# Substitutions in a minibinder against Immunity protein 8

The target is Immunity protein 8 of a polymorphic toxin system from Betaproteobacteria.

Target sequence: MKAKVKSFDLGGTVGVFEYVPEDQDCFCLWMTFVIGSVVSDGGDYFRLMICTPGWLKNNLAYMSWGRHMLIVNDGYKPQSIIDYVGEFLASLDEKDWPALAAKISRVMEWEFEDYKN

Starting binder: GSYYSVLAVEVFMNGQPFIRARIRVPEDDPAAQQMYLMIGGEEPPRQRSAAEIREEFGTDDPDEVLDLVADWAVENFGVTDEQIERSVERRPQ

Modelled complex:
Amino acid sequence: MKAKVKSFDLGGTVGVFEYVPEDQDCFCLWMTFVIGSVVSDGGDYFRLMICTPGWLKNNLAYMSWGRHMLIVNDGYKPQSIIDYVGEFLASLDEKDWPALAAKISRVMEWEFEDYKN
Amino acid sequence: GSYYSVLAVEVFMNGQPFIRARIRVPEDDPAAQQMYLMIGGEEPPRQRSAAEIREEFGTDDPDEVLDLVADWAVENFGVTDEQIERSVERRPQ
């Protein structure tokens, strides 16, 4: 089973390609990706924290976990971010959706990540 | 349990998904349902169990909860029915 990006957004009123950070060397934002099987419509929500080294230096405590984070070191380039996620997904091939979602959850926050019966 | 359902409400503002509510309901154990709720400009969404949904909304029925979220969006942001999308999807576990 292969996955692909179906859509992406910033969860607000400004689109991914409309957003302009005030400081290209210092920003942090959450980007949501709808990711699903290449053979089905729709998908699950996965979030990625997009941040610069400058932002991390100014805003993190002495130690912080780096889970669900993509560090970008040359301004806000949304097409490059989307392509990078697409390349990661292209490297995956799993037996079913739960196995795919578990692999994606290693780098992105899955909407049902802490789900338990 | 071989299947679960995802019931969803999405509210759009300026063409962007601003509010997202999704309830995952396992067919074999509906009491293990879990909600994902995101409101634009909020901190990362907190997942809610069926018990937490009952405490917060007064019900844990997925259709009733999602109607309450939609009604709340209309009341607080003045959105119209055309800005609200509903869906149901059945998936294998």

All structures and binding changes described here are computed predictions, not laboratory observations.

## Round 1: Met13Leu/Glu42Gln

Does the Met13Leu/Glu42Gln variant show enhanced affinity over the starting binder?

Yes, predicted affinity is greatly enhanced, and this variant becomes the incumbent. In a binder loop, Glu42 has no lasting contact, whereas Gln42 hydrogen-bonds to the backbone of target Leu10 and Trp30 and rests against Leu29 and Trp30. An amide can donate hydrogen bonds, which a charged carboxylate cannot. On strand 1, Leu13 only grazes target Gly12, much as methionine did.

Elsewhere, the backbone of binder Glu43 gains a hydrogen bond to target Arg47, while binder Glu10 and Phe18 lose contacts with target Tyr45 and Gly12, respectively. Gln42 is the likelier contributor, but the substitutions are not tested separately.

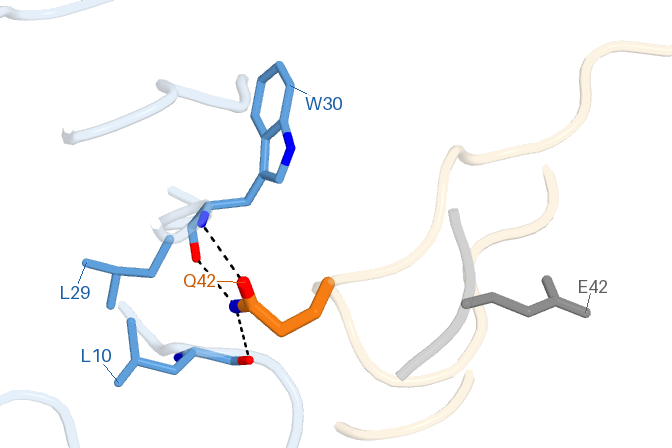
Glu42Gln near target Leu10, Leu29 and Trp30, with the old binder overlaid on the new pose, the old side chain gray, the new one orange and target residues blue. Throughout, dashed lines are the polar contacts of just the one model drawn; the discussion ignores those that don't recur across predictions.

## Round 2: Gln47Arg

Would Gln47Arg be considered an affinity-maturing change?

Yes, it is predicted to mature affinity, and it joins the incumbent. On binder strand 4, Gln47 hydrogen-bonds to the backbone of target Glu111; arginine bonds to the backbone of Trp110 instead. This target loop also carries Glu109 and Glu113, so a long, positive side chain plausibly suits it, although no salt bridge appears.

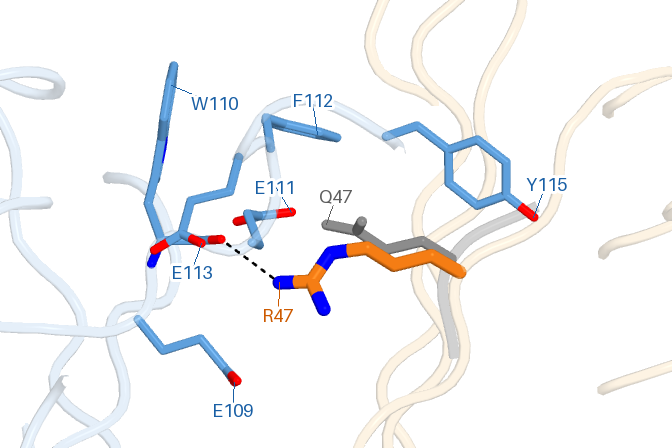
Gln47Arg beside the target stretch from Glu109 to Tyr115.

## Round 3: Gln42Leu

What effect does Gln42Leu have on affinity for the target?

Predicted affinity decreases sharply, so Gln42 stays. Leucine cannot reproduce the amide's hydrogen bonds to the backbone of target Leu10 and Trp30, and it makes no persistent contact of its own. Binder Gly41 gains a backbone bond to target Gly11, but binder Pro17 loses one to Gly12. This loop position appears to need hydrogen bonding more than hydrophobic bulk.

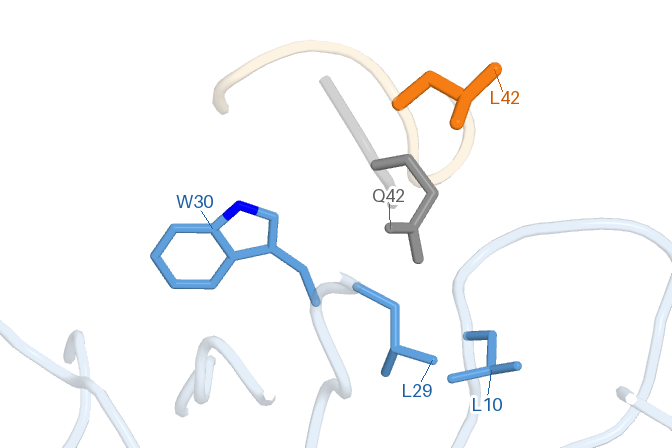
Gln42Leu near target Leu10, Leu29 and Trp30.

## Round 4: Met38Gln

Does Met38Gln give enhanced affinity over the incumbent?

No, predicted affinity is comparable, and the incumbent stands. On binder strand 3, Met38 lies against target Arg47, while glutamine hydrogen-bonds to target Thr32. Binder Gly41 also gains a backbone bond to target Gly11, and binder Arg47 a salt bridge with target Glu109. The new polar contacts may merely offset the lost packing.

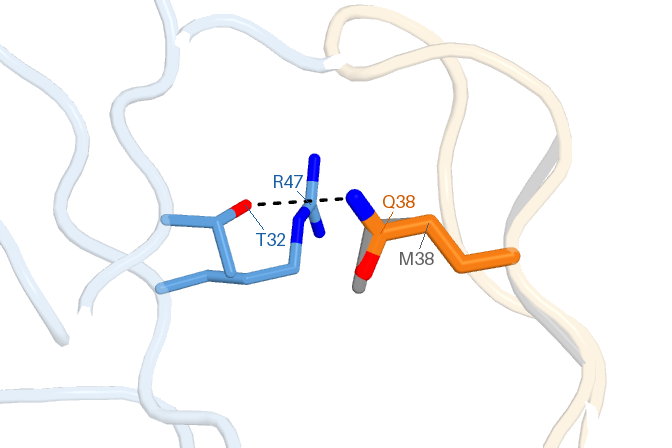
Met38Gln beside target Thr32 and Arg47.

## Round 5: Gly41Ala

Is Gly41Ala an affinity-maturing change?

No, it severely erodes predicted affinity and is dropped. In the binder loop, Gly41 brushes target Leu10, Gly11, Trp30 and Arg47. Alanine sits against Leu10, and its backbone hydrogen-bonds to Gly11 and Arg47. These added contacts do not explain the loss. Perhaps the loop needs a backbone shape that glycine adopts more easily.

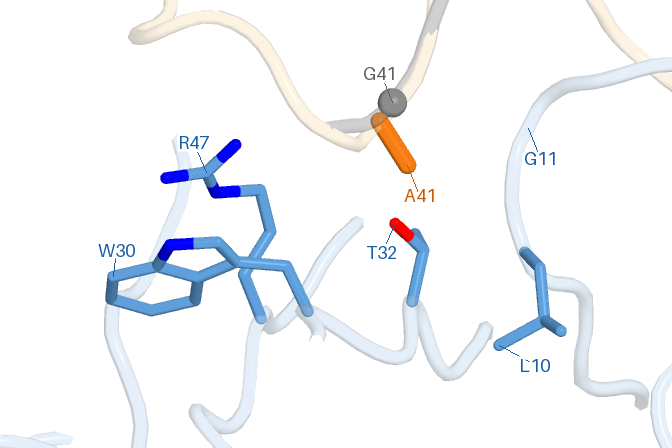
Gly41Ala among target Leu10, Gly11, Trp30, Thr32 and Arg47.

## Round 6: Arg20Tyr/Gly41Trp

How does Arg20Tyr/Gly41Trp affect affinity?

Predicted affinity falls steeply, and neither substitution is kept. On binder strand 2, Arg20 forms a salt bridge with target Asp9 and leans on Tyr45. Tyrosine removes that charge, while tryptophan puts a large ring at loop position 41, where even alanine fares poorly. The variant cannot be placed reliably on the target, so its contacts are unknown, and either change could be responsible.

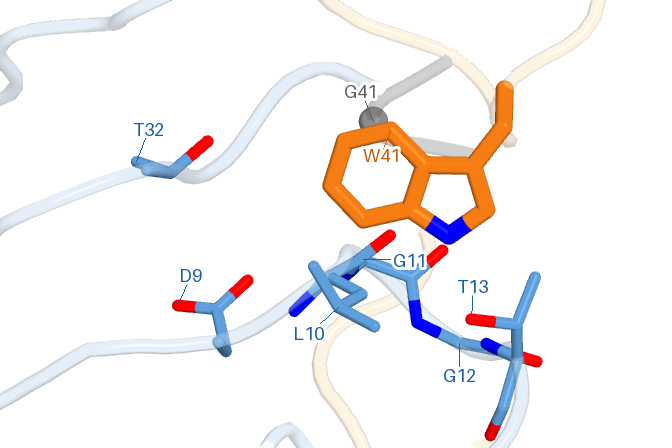
Gly41Trp near target Asp9 to Thr13 and Thr32, with the variant overlaid on the incumbent's pose.

## Round 7: Arg22His/Pro45Leu

Does the Arg22His/Pro45Leu variant show enhanced affinity over the incumbent?

No, predicted affinity is greatly diminished, and the incumbent remains. On binder strand 2, Arg22 forms salt bridges with target Asp44 and Glu111, hydrogen-bonds to the Gly43 backbone, and lies against Tyr45 and Glu111. Histidine keeps the packing and hydrogen-bonds to Glu111, but loses the salt bridges and the backbone bond. In the binder loop, Pro45 rests on target Arg47, whereas leucine meets Glu109.

Binder Tyr36 also parts from target Tyr45, while binder Glu10 and Arg20 gain contacts with target Tyr45 and Thr32, respectively. The lost charge pairing is a plausible cause, but this round cannot divide the blame.

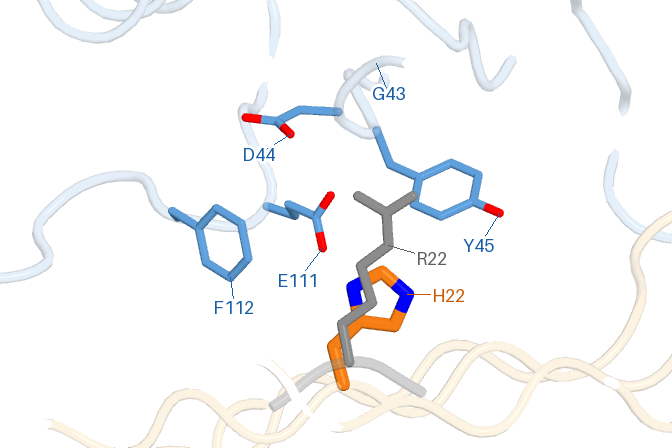
Arg22His beside target Gly43, Asp44, Tyr45, Glu111 and Phe112.

## Round 8: Arg91Tyr

Would Arg91Tyr count as affinity-maturing?

No, it is predicted to erode affinity heavily, so Arg91 stays. On binder strand 5, the arginine forms a salt bridge with target Asp44, while neutral tyrosine finds no stable partner. Binder Arg22 also loses its bond to target Gly43, and binder Tyr36 its contact with target Tyr45, although binder Glu10 gains a bond to that tyrosine. Arg91 may therefore help seat the neighboring interface.

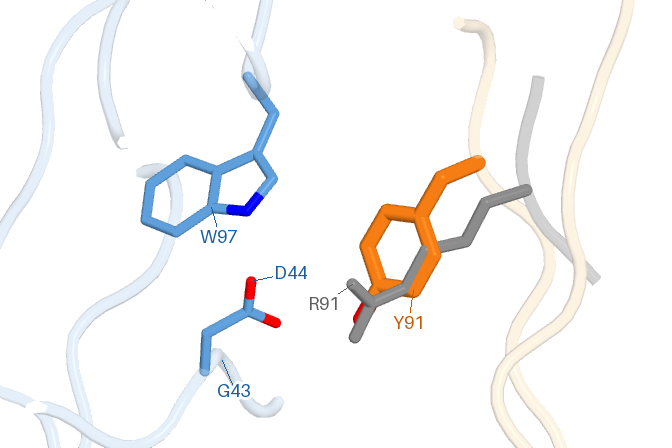
Arg91Tyr near target Gly43, Asp44 and Trp97.

## Round 9: Gly40Ala

What does Gly40Ala do to affinity?

Predicted affinity drops a long way, and the glycine is retained. In the binder loop, Gly40 skims target Leu10, Gly11 and Gly12, and alanine still skims the glycines. The larger changes are nearby: binder Gln42 loses its bonds to the backbone of target Leu10 and Trp30, and binder Met38 leaves target Arg47. A new salt bridge from binder Glu43 to that arginine does not make up for this. The added methyl group probably shifts the loop that positions Gln42.

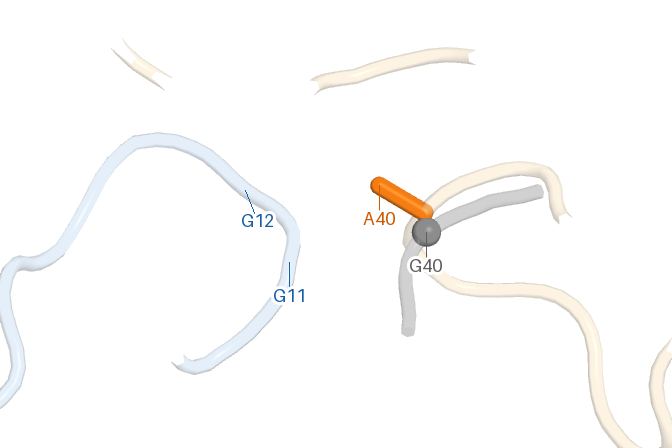
Gly40Ala beside target Gly11 and Gly12.

## Round 10: Arg22Asn

Is affinity enhanced in the Arg22Asn variant?

No, it is predicted to be much diminished, and the variant is set aside. Asparagine on strand 2 still touches target Tyr45 and hydrogen-bonds to Glu111, but lacks arginine's salt bridges to Asp44 and Glu111 and its bond to Gly43. With only this position changed, the result suggests that a short, neutral hydrogen-bond donor cannot replace arginine's charge and reach.

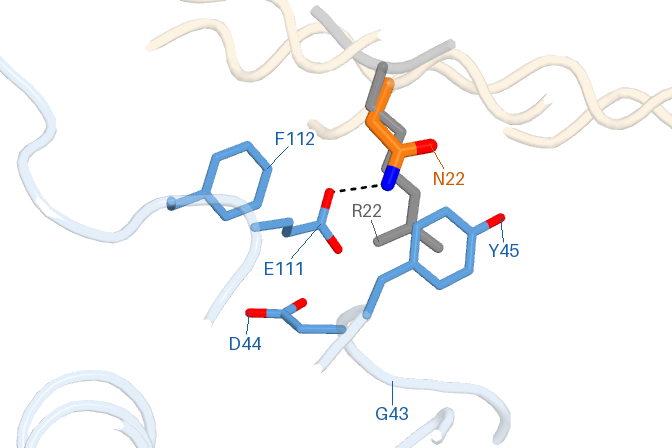
Arg22Asn beside target Gly43, Asp44, Tyr45, Glu111 and Phe112.

## Round 11: Arg22Tyr

Does Arg22Tyr mature affinity?

No, it greatly erodes predicted affinity, leaving the incumbent unchanged. The modelled binding arrangement is too uncertain to assign new contacts. Tyrosine offers a ring and a hydroxyl group at this strand 2 position, but presumably misses the positive charge that pairs arginine with target Asp44 and Glu111.

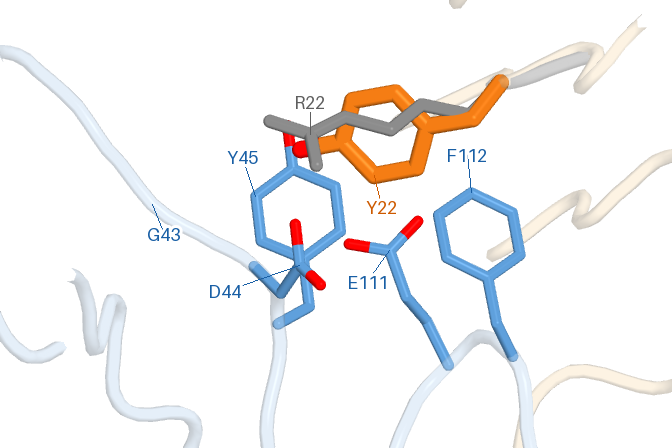
Arg22Tyr near target Asp44, Tyr45 and Glu111, with the variant overlaid on the incumbent's pose.

## Round 12: Gln16Ile/Arg20Gln

What is the effect of Gln16Ile/Arg20Gln on affinity?

Predicted affinity decreases greatly, and both are discarded. On binder strand 2, Gln16 lies against target Gly12, and Arg20 pairs with target Asp9. Isoleucine brings a branched, nonpolar side chain, and glutamine cannot form the salt bridge. No dependable placement emerges for the variant. As in round 6, losing Arg20 is a reasonable suspect, but a second substitution again clouds the verdict.

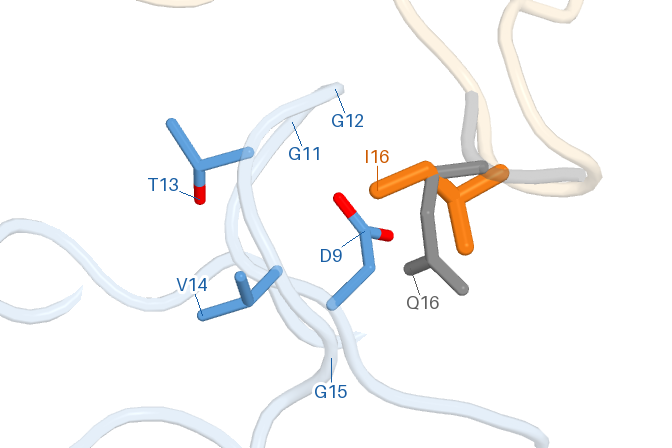
Gln16Ile near target Asp9 and Gly11 to Gly15, with the variant overlaid on the incumbent's pose.

## Round 13: Met38Gln/Ala51Asp

Does Met38Gln/Ala51Asp enhance affinity relative to the incumbent?

No, predicted affinity is comparable, and neither is carried forward. On strand 3, Gln38 now hydrogen-bonds to target Arg47, which methionine simply rests against. As in round 4, binder Gly41 bonds to target Gly11 and binder Arg47 pairs with target Glu109. Position 51, in binder helix 1, has no sustained contact as alanine or aspartate, which fits its apparent lack of effect.

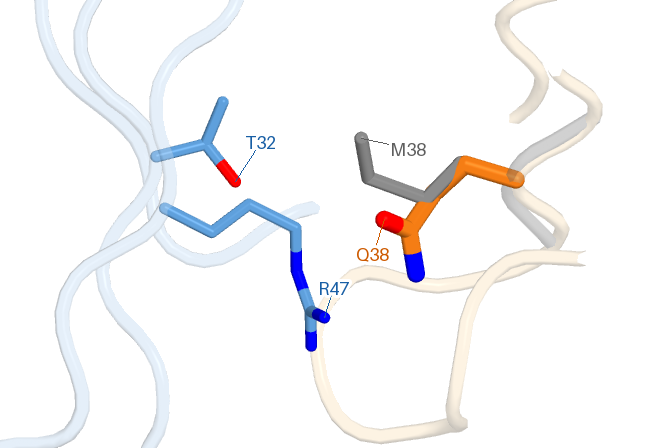
Met38Gln beside target Thr32 and Arg47.

## Round 14: Tyr36Gly

Would Tyr36Gly be considered affinity-maturing?

No, predicted affinity erodes badly, so Tyr36 remains. Its ring, on binder strand 3, lies against target Tyr45 and Glu111, which binder Arg22 also engages. With glycine, the position on the target becomes uncertain. Removing the ring probably leaves a gap, and glycine may also destabilize the strand.

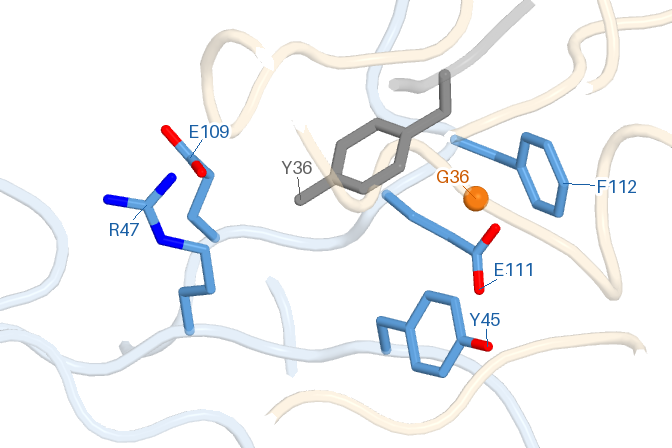
Tyr36Gly near target Tyr45, Arg47, Glu109, Glu111 and Phe112, with the variant overlaid on the incumbent's pose.

## Round 15: Ala8Ser/Ala51Asp

How does affinity respond to Ala8Ser/Ala51Asp?

There is no discernible predicted effect, and the incumbent holds. Neither binder position 8, on strand 1, nor position 51, in helix 1, keeps contact with the target before or after. The added polar groups seem tolerated but have no target partner.

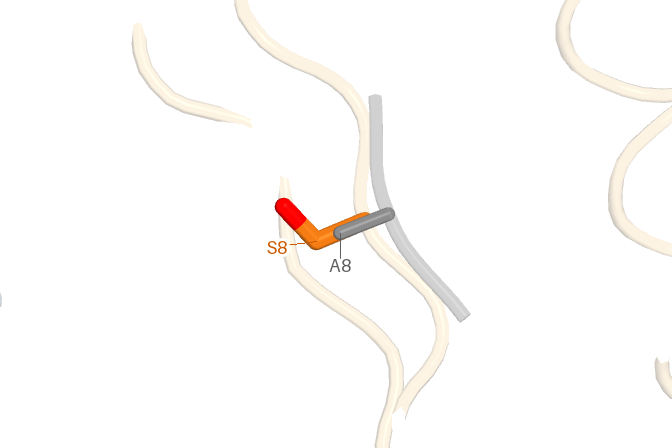
Ala8Ser, with no target residue close enough to be drawn.

## Round 16: Pro45Glu

Does the Pro45Glu variant show enhanced affinity?

No, predicted affinity is sharply diminished, and Pro45 is kept. The proline, in the binder loop, rests on target Arg47. Glutamate might be expected to pair with that arginine, yet it forms no lasting contact, and binder Met38 loses hold of the arginine too. Proline's ring likely supplies both a packing surface and loop rigidity, which would also fit round 7.

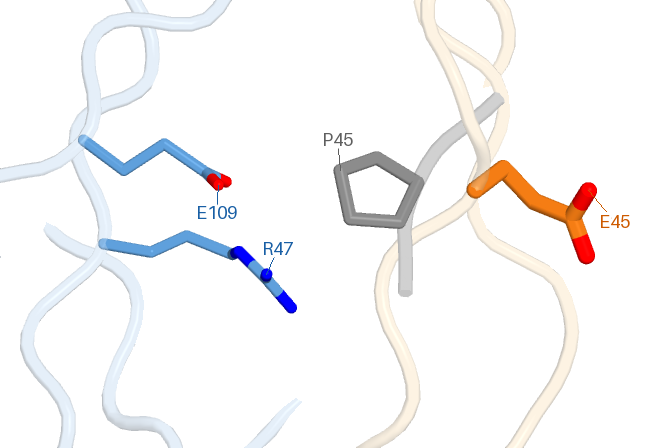
Pro45Glu near target Arg47 and Glu109.

## Round 17: Arg22Met

Is Arg22Met an affinity-maturing substitution?

No, it causes a large predicted loss and is not adopted. Methionine is long and flexible, but cannot form arginine's salt bridges to target Asp44 and Glu111, and the modelled complex is too unsure to show new contacts. Histidine, asparagine, tyrosine and methionine all lack a dependable positive charge, the simplest explanation for the results at this strand 2 position.

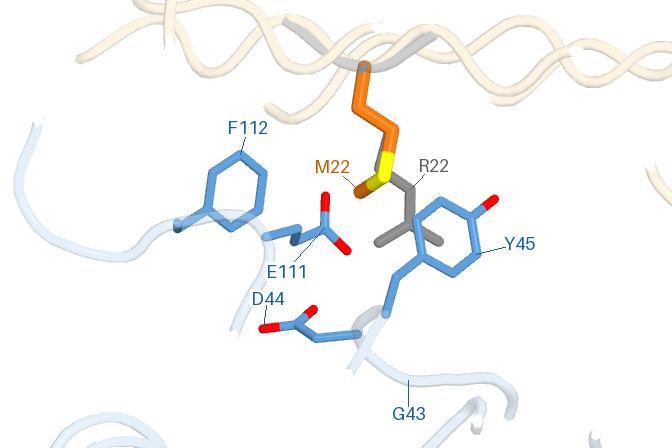
Arg22Met near target Asp44, Tyr45 and Glu111, with the variant overlaid on the incumbent's pose.

## The final design

The best design overall is Met13Leu/Glu42Gln/Gln47Arg, from rounds 1 and 2. It is predicted to bind far better than the starting binder, and its interface is modelled with confidence.

Final binder: GSYYSVLAVEVFLNGQPFIRARIRVPEDDPAAQQMYLMIGGQEPPRRRSAAEIREEFGTDDPDEVLDLVADWAVENFGVTDEQIERSVERRPQ

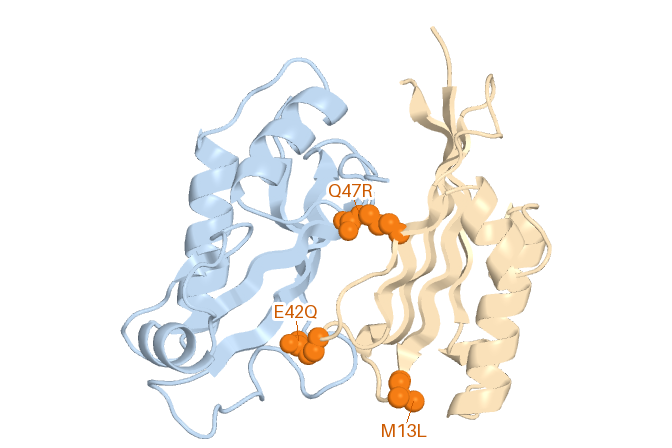
The final complex, with the target pale blue, the binder pale orange and the side chains that differ from the start as orange spheres.

## What does this target want from a binder?

The predictions favor long, positive side chains facing the target's acidic residues: binder Arg22 at Asp44 and Glu111, Arg91 at Asp44, and Arg47 at the Trp110 backbone in an acidic loop. Binder Arg20 at target Asp9 fits the pattern, though it is never changed alone. Beside these charges, they favor keeping the ring of binder Tyr36 against target Tyr45 and Glu111.

In the binder loop, they favor glycines at 40 and 41, an amide at 42 to bond with the backbone of target Leu10 and Trp30, and Pro45 against target Arg47. Binder position 38 accepts methionine or glutamine, and positions 8 and 51 tolerate the polar substitutions tried.

The changes to avoid, by these predictions, are neutralizing the interface arginines, stripping the ring from Tyr36, enlarging the loop glycines, putting leucine at 42 and trading Pro45 for glutamate. Extra contacts alone do not ensure better predicted binding.